Client: The target is phosphoenolpyruvate guanylyltransferase from Actinomycetota: MAAHDVGAVVPVKRLGYALGRLARTLDRPERRVLQSAMLGDVLAALAGSTRLGEIVVVTSDPRAGAVAESVGARTVPDHDPPQGINAAVSRGIDAIDAHSALVLVSDLPLITAADVDHLIAAAPDGDAAVLARSESGTGTNAMLLTPPDALVPQLGPDSLIHHCAQAAALGVPVEVVHHPGIALDVDTPEDLAELVRREPGGATGRALERLGIARGAAGAPG

The starting minibinder is: MKEDAIIFEKLMSQLENTDDPEEKIRLYRELKAVLRRMEEKTGFPSLNIVIDYFQRQEDELIKEMQ

Where do they meet?

Consultant: The binder's three helices gather around a target helix bearing I161, H162, C164, A165, A168 and A169, and reach the loop and strand that follow, G171 to V176. The site is largely nonpolar. Here, positions up to 66 are the binder's and those above 130 the target's. Every structure and binding outcome is computed, and none is measured.

Client: Loop residue F44 rests against target A168 and G171 through P173. What does F44Y do to predicted binding?

Consultant: Nothing notable, so F44 stays. Tyrosine keeps those contacts, reaches V174 and hydrogen-bonds to the backbone of G171 and V172. The new bonds may only repay the cost of displacing water.

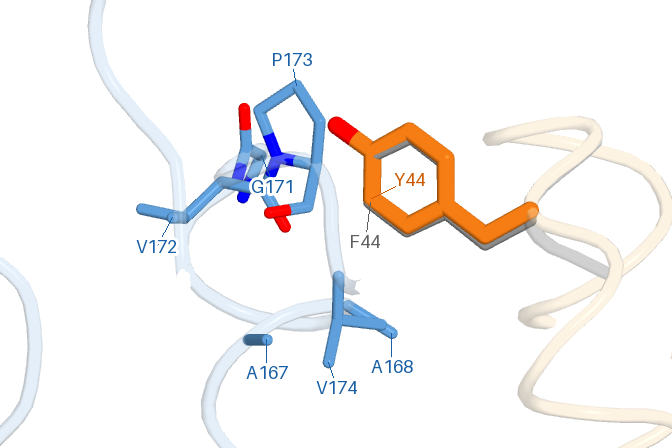
F44Y beside target A168 and G171 through V174, with the old side chain gray, the new one orange and target residues blue. These views use one predicted model apiece and draw its polar contacts as dashes; some don't hold up in repeat predictions, and the text doesn't count them.

Client: E16 in helix 1 grazes H162, and I49 in helix 3 lies on V176. What would you anticipate from E16L with I49F?

Consultant: Essentially no predicted change, and neither is kept. L16 makes no lasting contact, F49 trades V176 for R133 and L160, and F44 loses A168. Gains and losses may cancel.

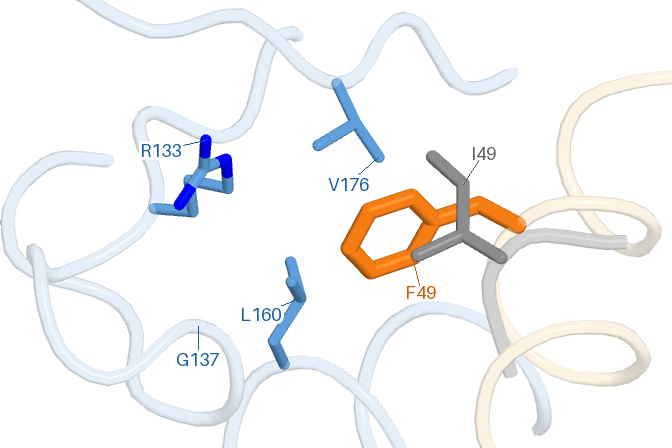
I49F among target R133, L160 and V176.

Client: What would you expect from F44M, replacing the ring against the target's G171 loop?

Consultant: Probably no change in binding, so F44 remains. Methionine gives up P173 but adds A167, suggesting that a long, flexible side chain can also cover this patch.

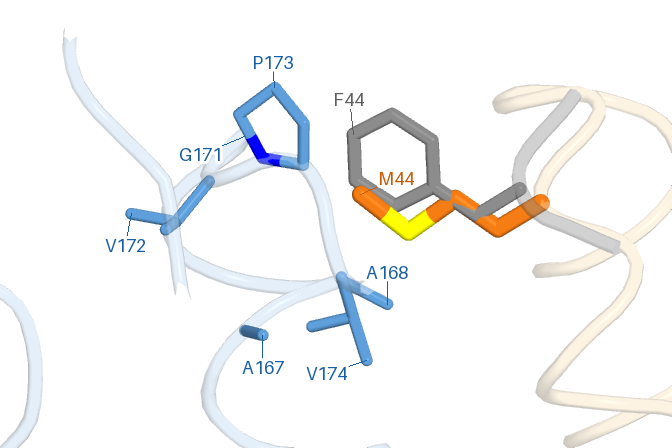
F44M beside target A167, A168 and G171 through V174.

Client: F8 in helix 1 sits on I161 and A165. Is predicted binding up, down or flat with F8S?

Consultant: Down. This candidate has no reliable bound arrangement, plausibly because small, polar serine cannot cover the nonpolar surface under the ring.

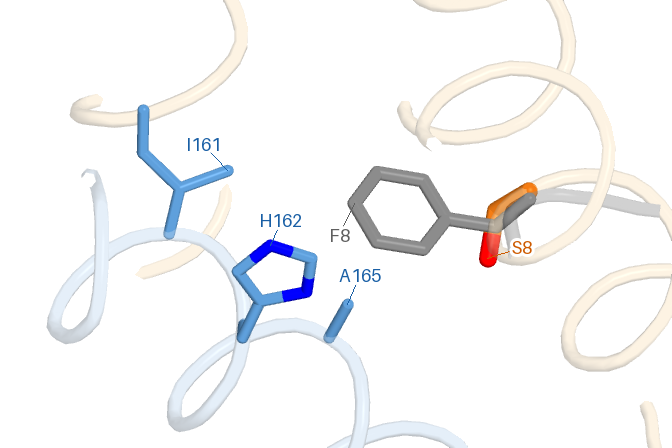
F8S laid onto the earlier design's pose, near target I161, H162 and A165.

Client: V50 in helix 3 contacts I161 and C164. What does V50P do to the modelled strength of the complex?

Consultant: Strengthens it greatly, and this becomes the working design. Proline touches the same residues, so the contacts don't explain the gain. It usually disrupts helices, but near the start of this one it might settle the backbone favorably.

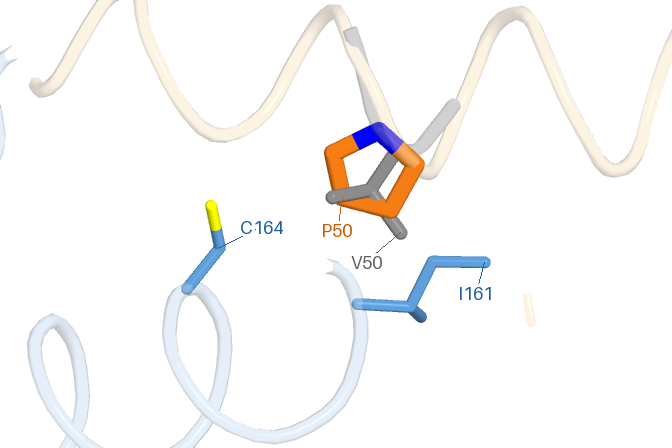
V50P against target I161 and C164.

Client: F8 now covers I161, H162 and A165, while neighboring E9 hydrogen-bonds to Q154 and H162. Would F8I with E9D improve our working design?

Consultant: No, a large predicted setback. I8 only brushes A165 and D9 only brushes H162, while M1, M38 and T42 also lose contacts. Both replacements probably fall short in reach, though their effects can't be separated.

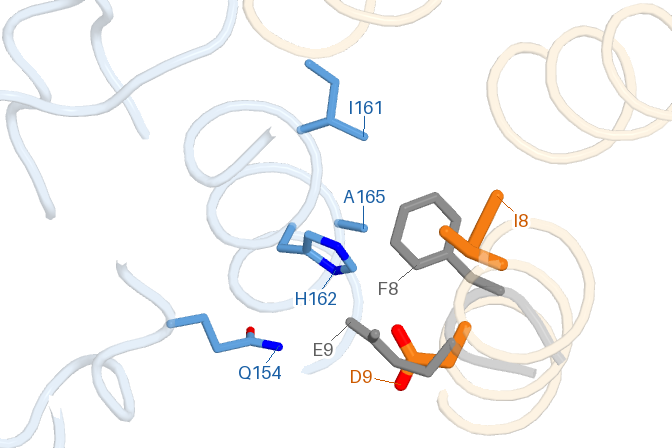
F8I and E9D near target Q154, I161, H162 and A165.

Client: E16 has no stable target contact in the working design. What does E16Y do to predicted binding?

Consultant: It strengthens binding and is carried forward. Tyrosine hydrogen-bonds to D158 and H162, probably helped by its length and by bringing no negative charge toward D158.

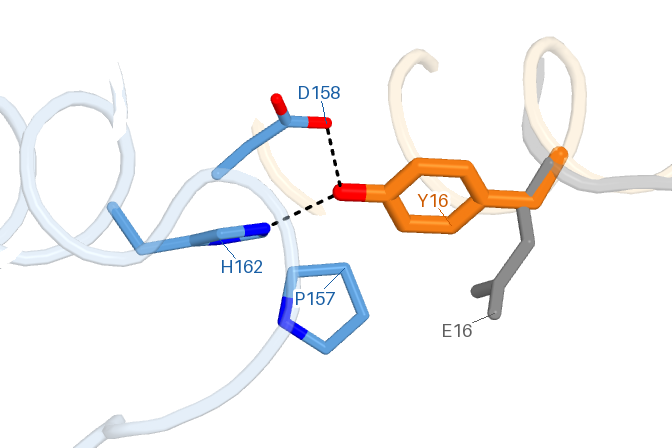
E16Y beside target P157, D158 and H162.

Client: What would you anticipate from Y16D, replacing that partner of D158 and H162?

Consultant: A steep decline in predicted binding. Both hydrogen bonds disappear, and the aspartate sits close to D158, where the like charges presumably repel.

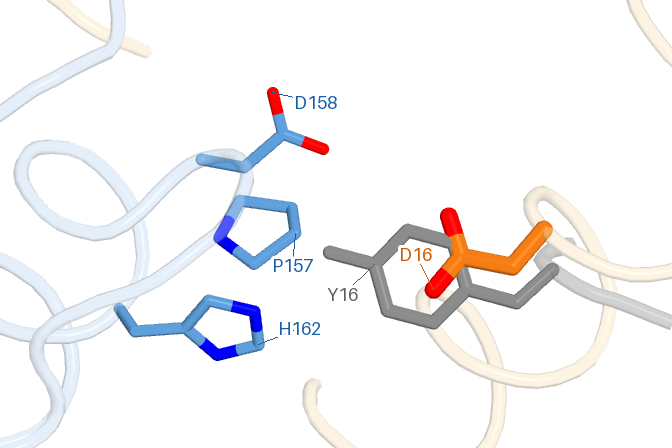
Y16D beside target P157, D158 and H162.

Client: L47 in helix 3 nestles against C164 and A168. What would you expect L47Y to do to binding?

Consultant: Probably weaken it greatly. No dependable placement emerges for this candidate. Tyrosine may be too bulky or polar for a spot so near the target helix.

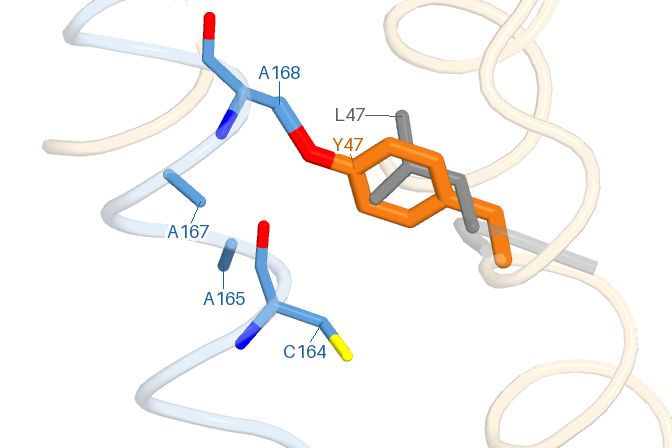
L47Y near target C164, A165, A167 and A168.

Client: Y16 bonds to D158 and H162. In helix 2, L35 skims A165, and M38 covers A165, A168 and A169. Up, down or flat for Y16R, L35M and M38S together?

Consultant: Far down in predicted binding, with the binder's position uncertain. Losing the tyrosine's bonds or the cover over the alanines could each matter, but no single mutation can be blamed.

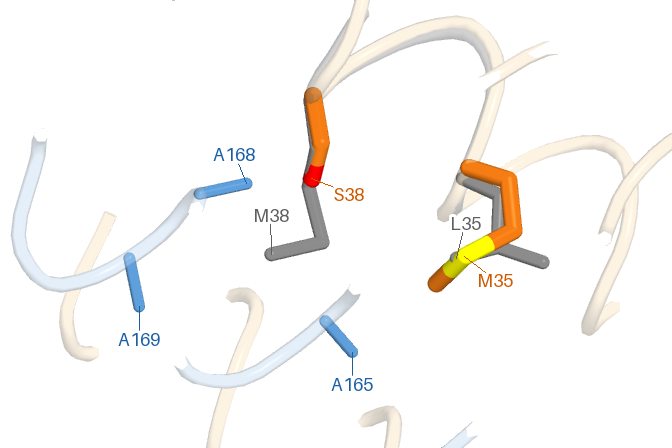
M38S and L35M laid onto the earlier design's pose, near target A165, A168 and A169.

Client: Y53 in helix 3 leans on T138 and I161. What does Y53H do to the computed strength of the complex?

Consultant: Strengthens it, so H53 joins the working design. Its partners are unchanged and leave the gain unexplained, though the smaller ring may fit more comfortably.

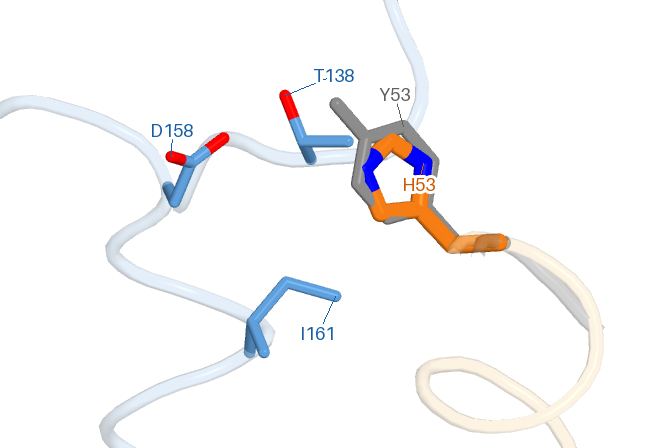
Y53H near target T138, D158 and I161.

Client: M1, at the binder's tip, touches A168 and A169, and F8 covers I161, H162 and A165. Would M1E with F8Y be an improvement?

Consultant: No, a major predicted setback. E1 hardly reaches A169. Y8 hydrogen-bonds to H162 but leaves I161, E9 loses both its bonds, and Y16 loses one to the P157 backbone. The added hydroxyl may disturb this polar network, though M1E could contribute.

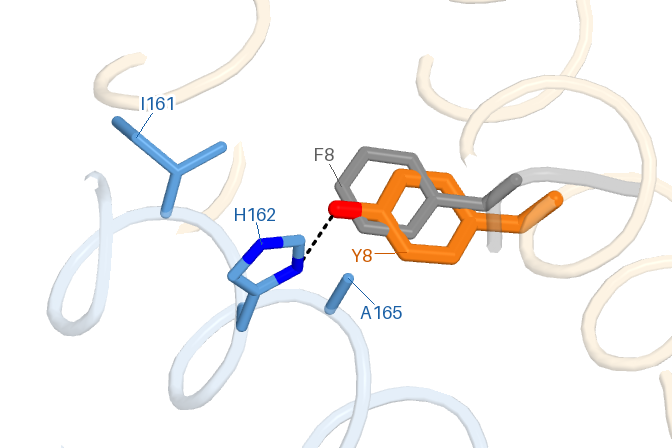
F8Y against target I161, H162 and A165.

Client: F44 still spans A168 and G171 through P173. What does F44L do to predicted binding?

Consultant: It weakens binding sharply. Leucine retains only A168. Since tyrosine and methionine are tolerated in earlier candidates, reaching the target loop seems to matter more than simply being hydrophobic.

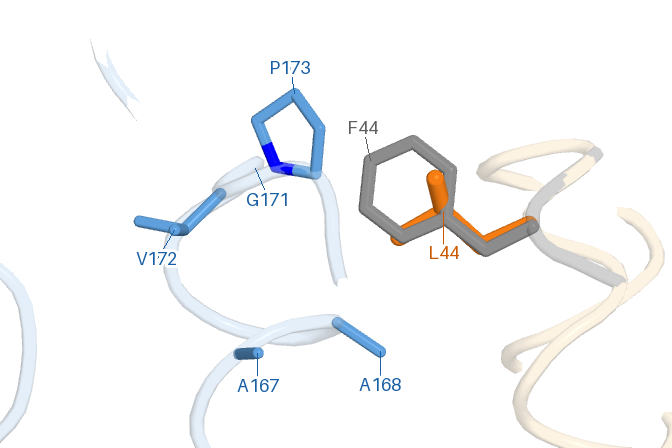
F44L beside target A168 and G171 through P173.

Client: R37 in helix 2 has no persistent target contact, and S46 in helix 3 meets V174. What would you anticipate from R37E with S46A?

Consultant: A predicted improvement, and both are kept. E37 stays off the target and A46 stays on V174. F44 gains V174, while M38 loses A169 and P50 loses C164. Alanine may suit the helix and its nonpolar neighbor, but the charge reversal could also help.

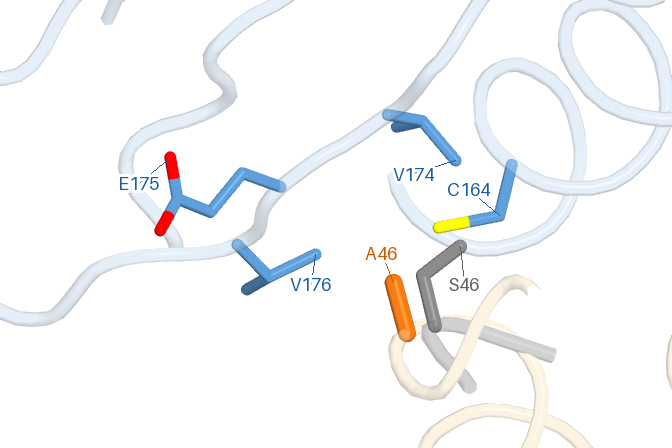
S46A near target C164 and V174 through V176.

Client: What would you expect from M1L, where methionine lies against A168 and A169?

Consultant: Probably weaker binding. Leucine only grazes both alanines, and F44 loses V174, although M38 regains A169. The branched side chain may lack methionine's reach.

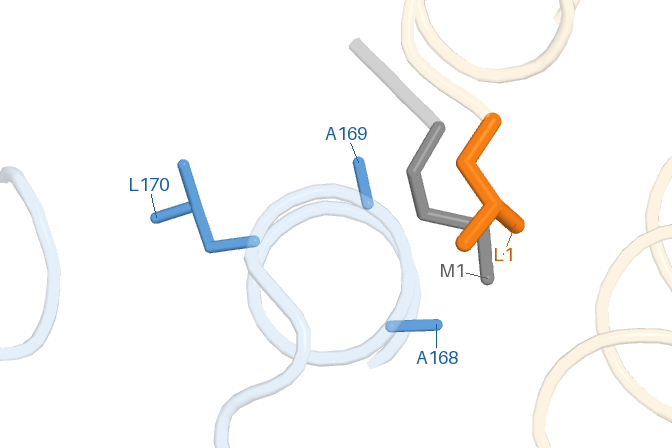
M1L beside target A168, A169 and L170.

Client: F8, P50 and H53 all touch I161, with F8 also on H162 and A165, and H53 on T138. Up, down or flat for F8L, P50W and H53M?

Consultant: Predicted binding goes far down, with no trustworthy bound structure. Changing so much around I161 may spoil the fit. Tryptophan's bulk is one suspect, but it isn't isolated.

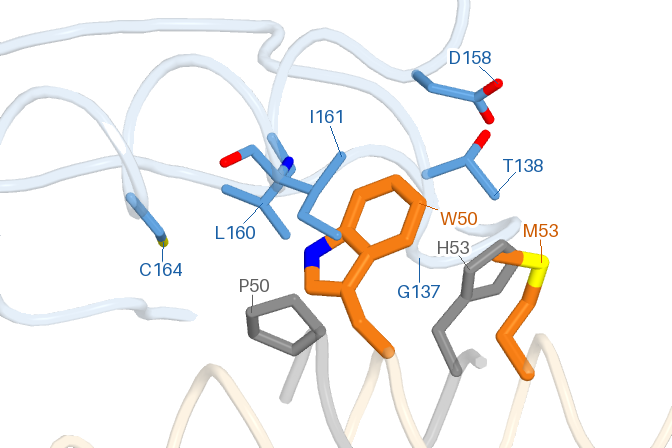
P50W and H53M laid onto the earlier design's pose, near target T138, I161 and C164.

Client: A5 in helix 1 brushes A169, E22 in helix 2 has no regular target partner, and M38 rests on A165 and A168. What do A5G, E22A and M38L do to the complex?

Consultant: They are predicted to strengthen it, and all enter the working design. L38 covers A168 and A169, G5 still brushes A169, and A22 stays clear. K2 gains a backbone-to-backbone hydrogen bond with A169 and P50 regains C164, while M1 loses A168. The binder may sit more snugly, but the credit belongs to the set.

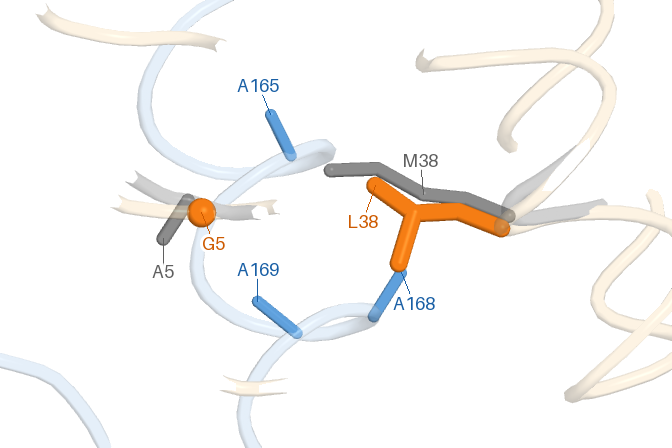
M38L and A5G near target A165, A168 and A169.

Client: M1 touches A169, K2 bonds to A169 and lies on L170, and F44 spans A168 and G171 through V174. Would M1L, K2L and F44S improve the working design?

Consultant: No, a predicted setback. L1 keeps A169, but L2 only skims its partners and S44 makes no lasting contact. Losing the loop contacts is a plausible cause, as with F44L, though the other mutations may share the blame.

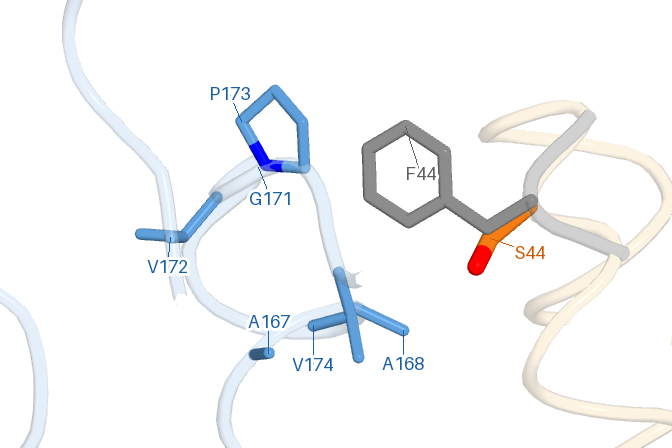
F44S beside target A168 and G171 through V174.

Client: Which design comes out best?

Consultant: The one carrying A5G, E16Y, E22A, R37E, M38L, S46A, V50P and Y53H. It is predicted to bind far better than the start, with a confidently modelled interface: MKEDGIIFEKLMSQLYNTDDPAEKIRLYRELKAVLRELEEKTGFPALNIPIDHFQRQEDELIKEMQ

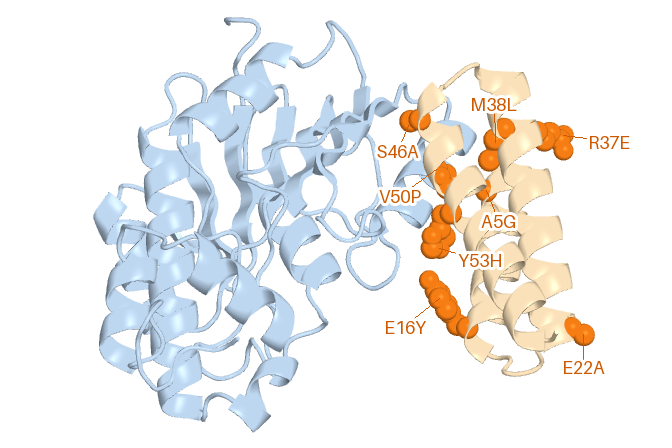
The whole final complex, with the target pale blue, the binder pale orange and side chains that differ from the start as orange spheres.

Client: So what does this target want from a binder?

Consultant: The predictions favor closely fitted nonpolar cover along the target helix: phenylalanine at 8 over I161 and A165, leucine at 47 over C164 and A168, and leucine or methionine at 38. Beside I161, they prefer proline to valine at 50 and histidine to tyrosine at 53. Position 44 needs enough reach for the G171 loop, which phenylalanine, tyrosine and methionine supply. At the polar edge, they favor E9 and Y16 hydrogen-bonding to H162 and, respectively, Q154 and D158.

They argue against negative charge beside D158, serine at 8, tyrosine at 47, and leucine at 1 or 44. Every candidate replacing F8 fares worse, though most carry other mutations too.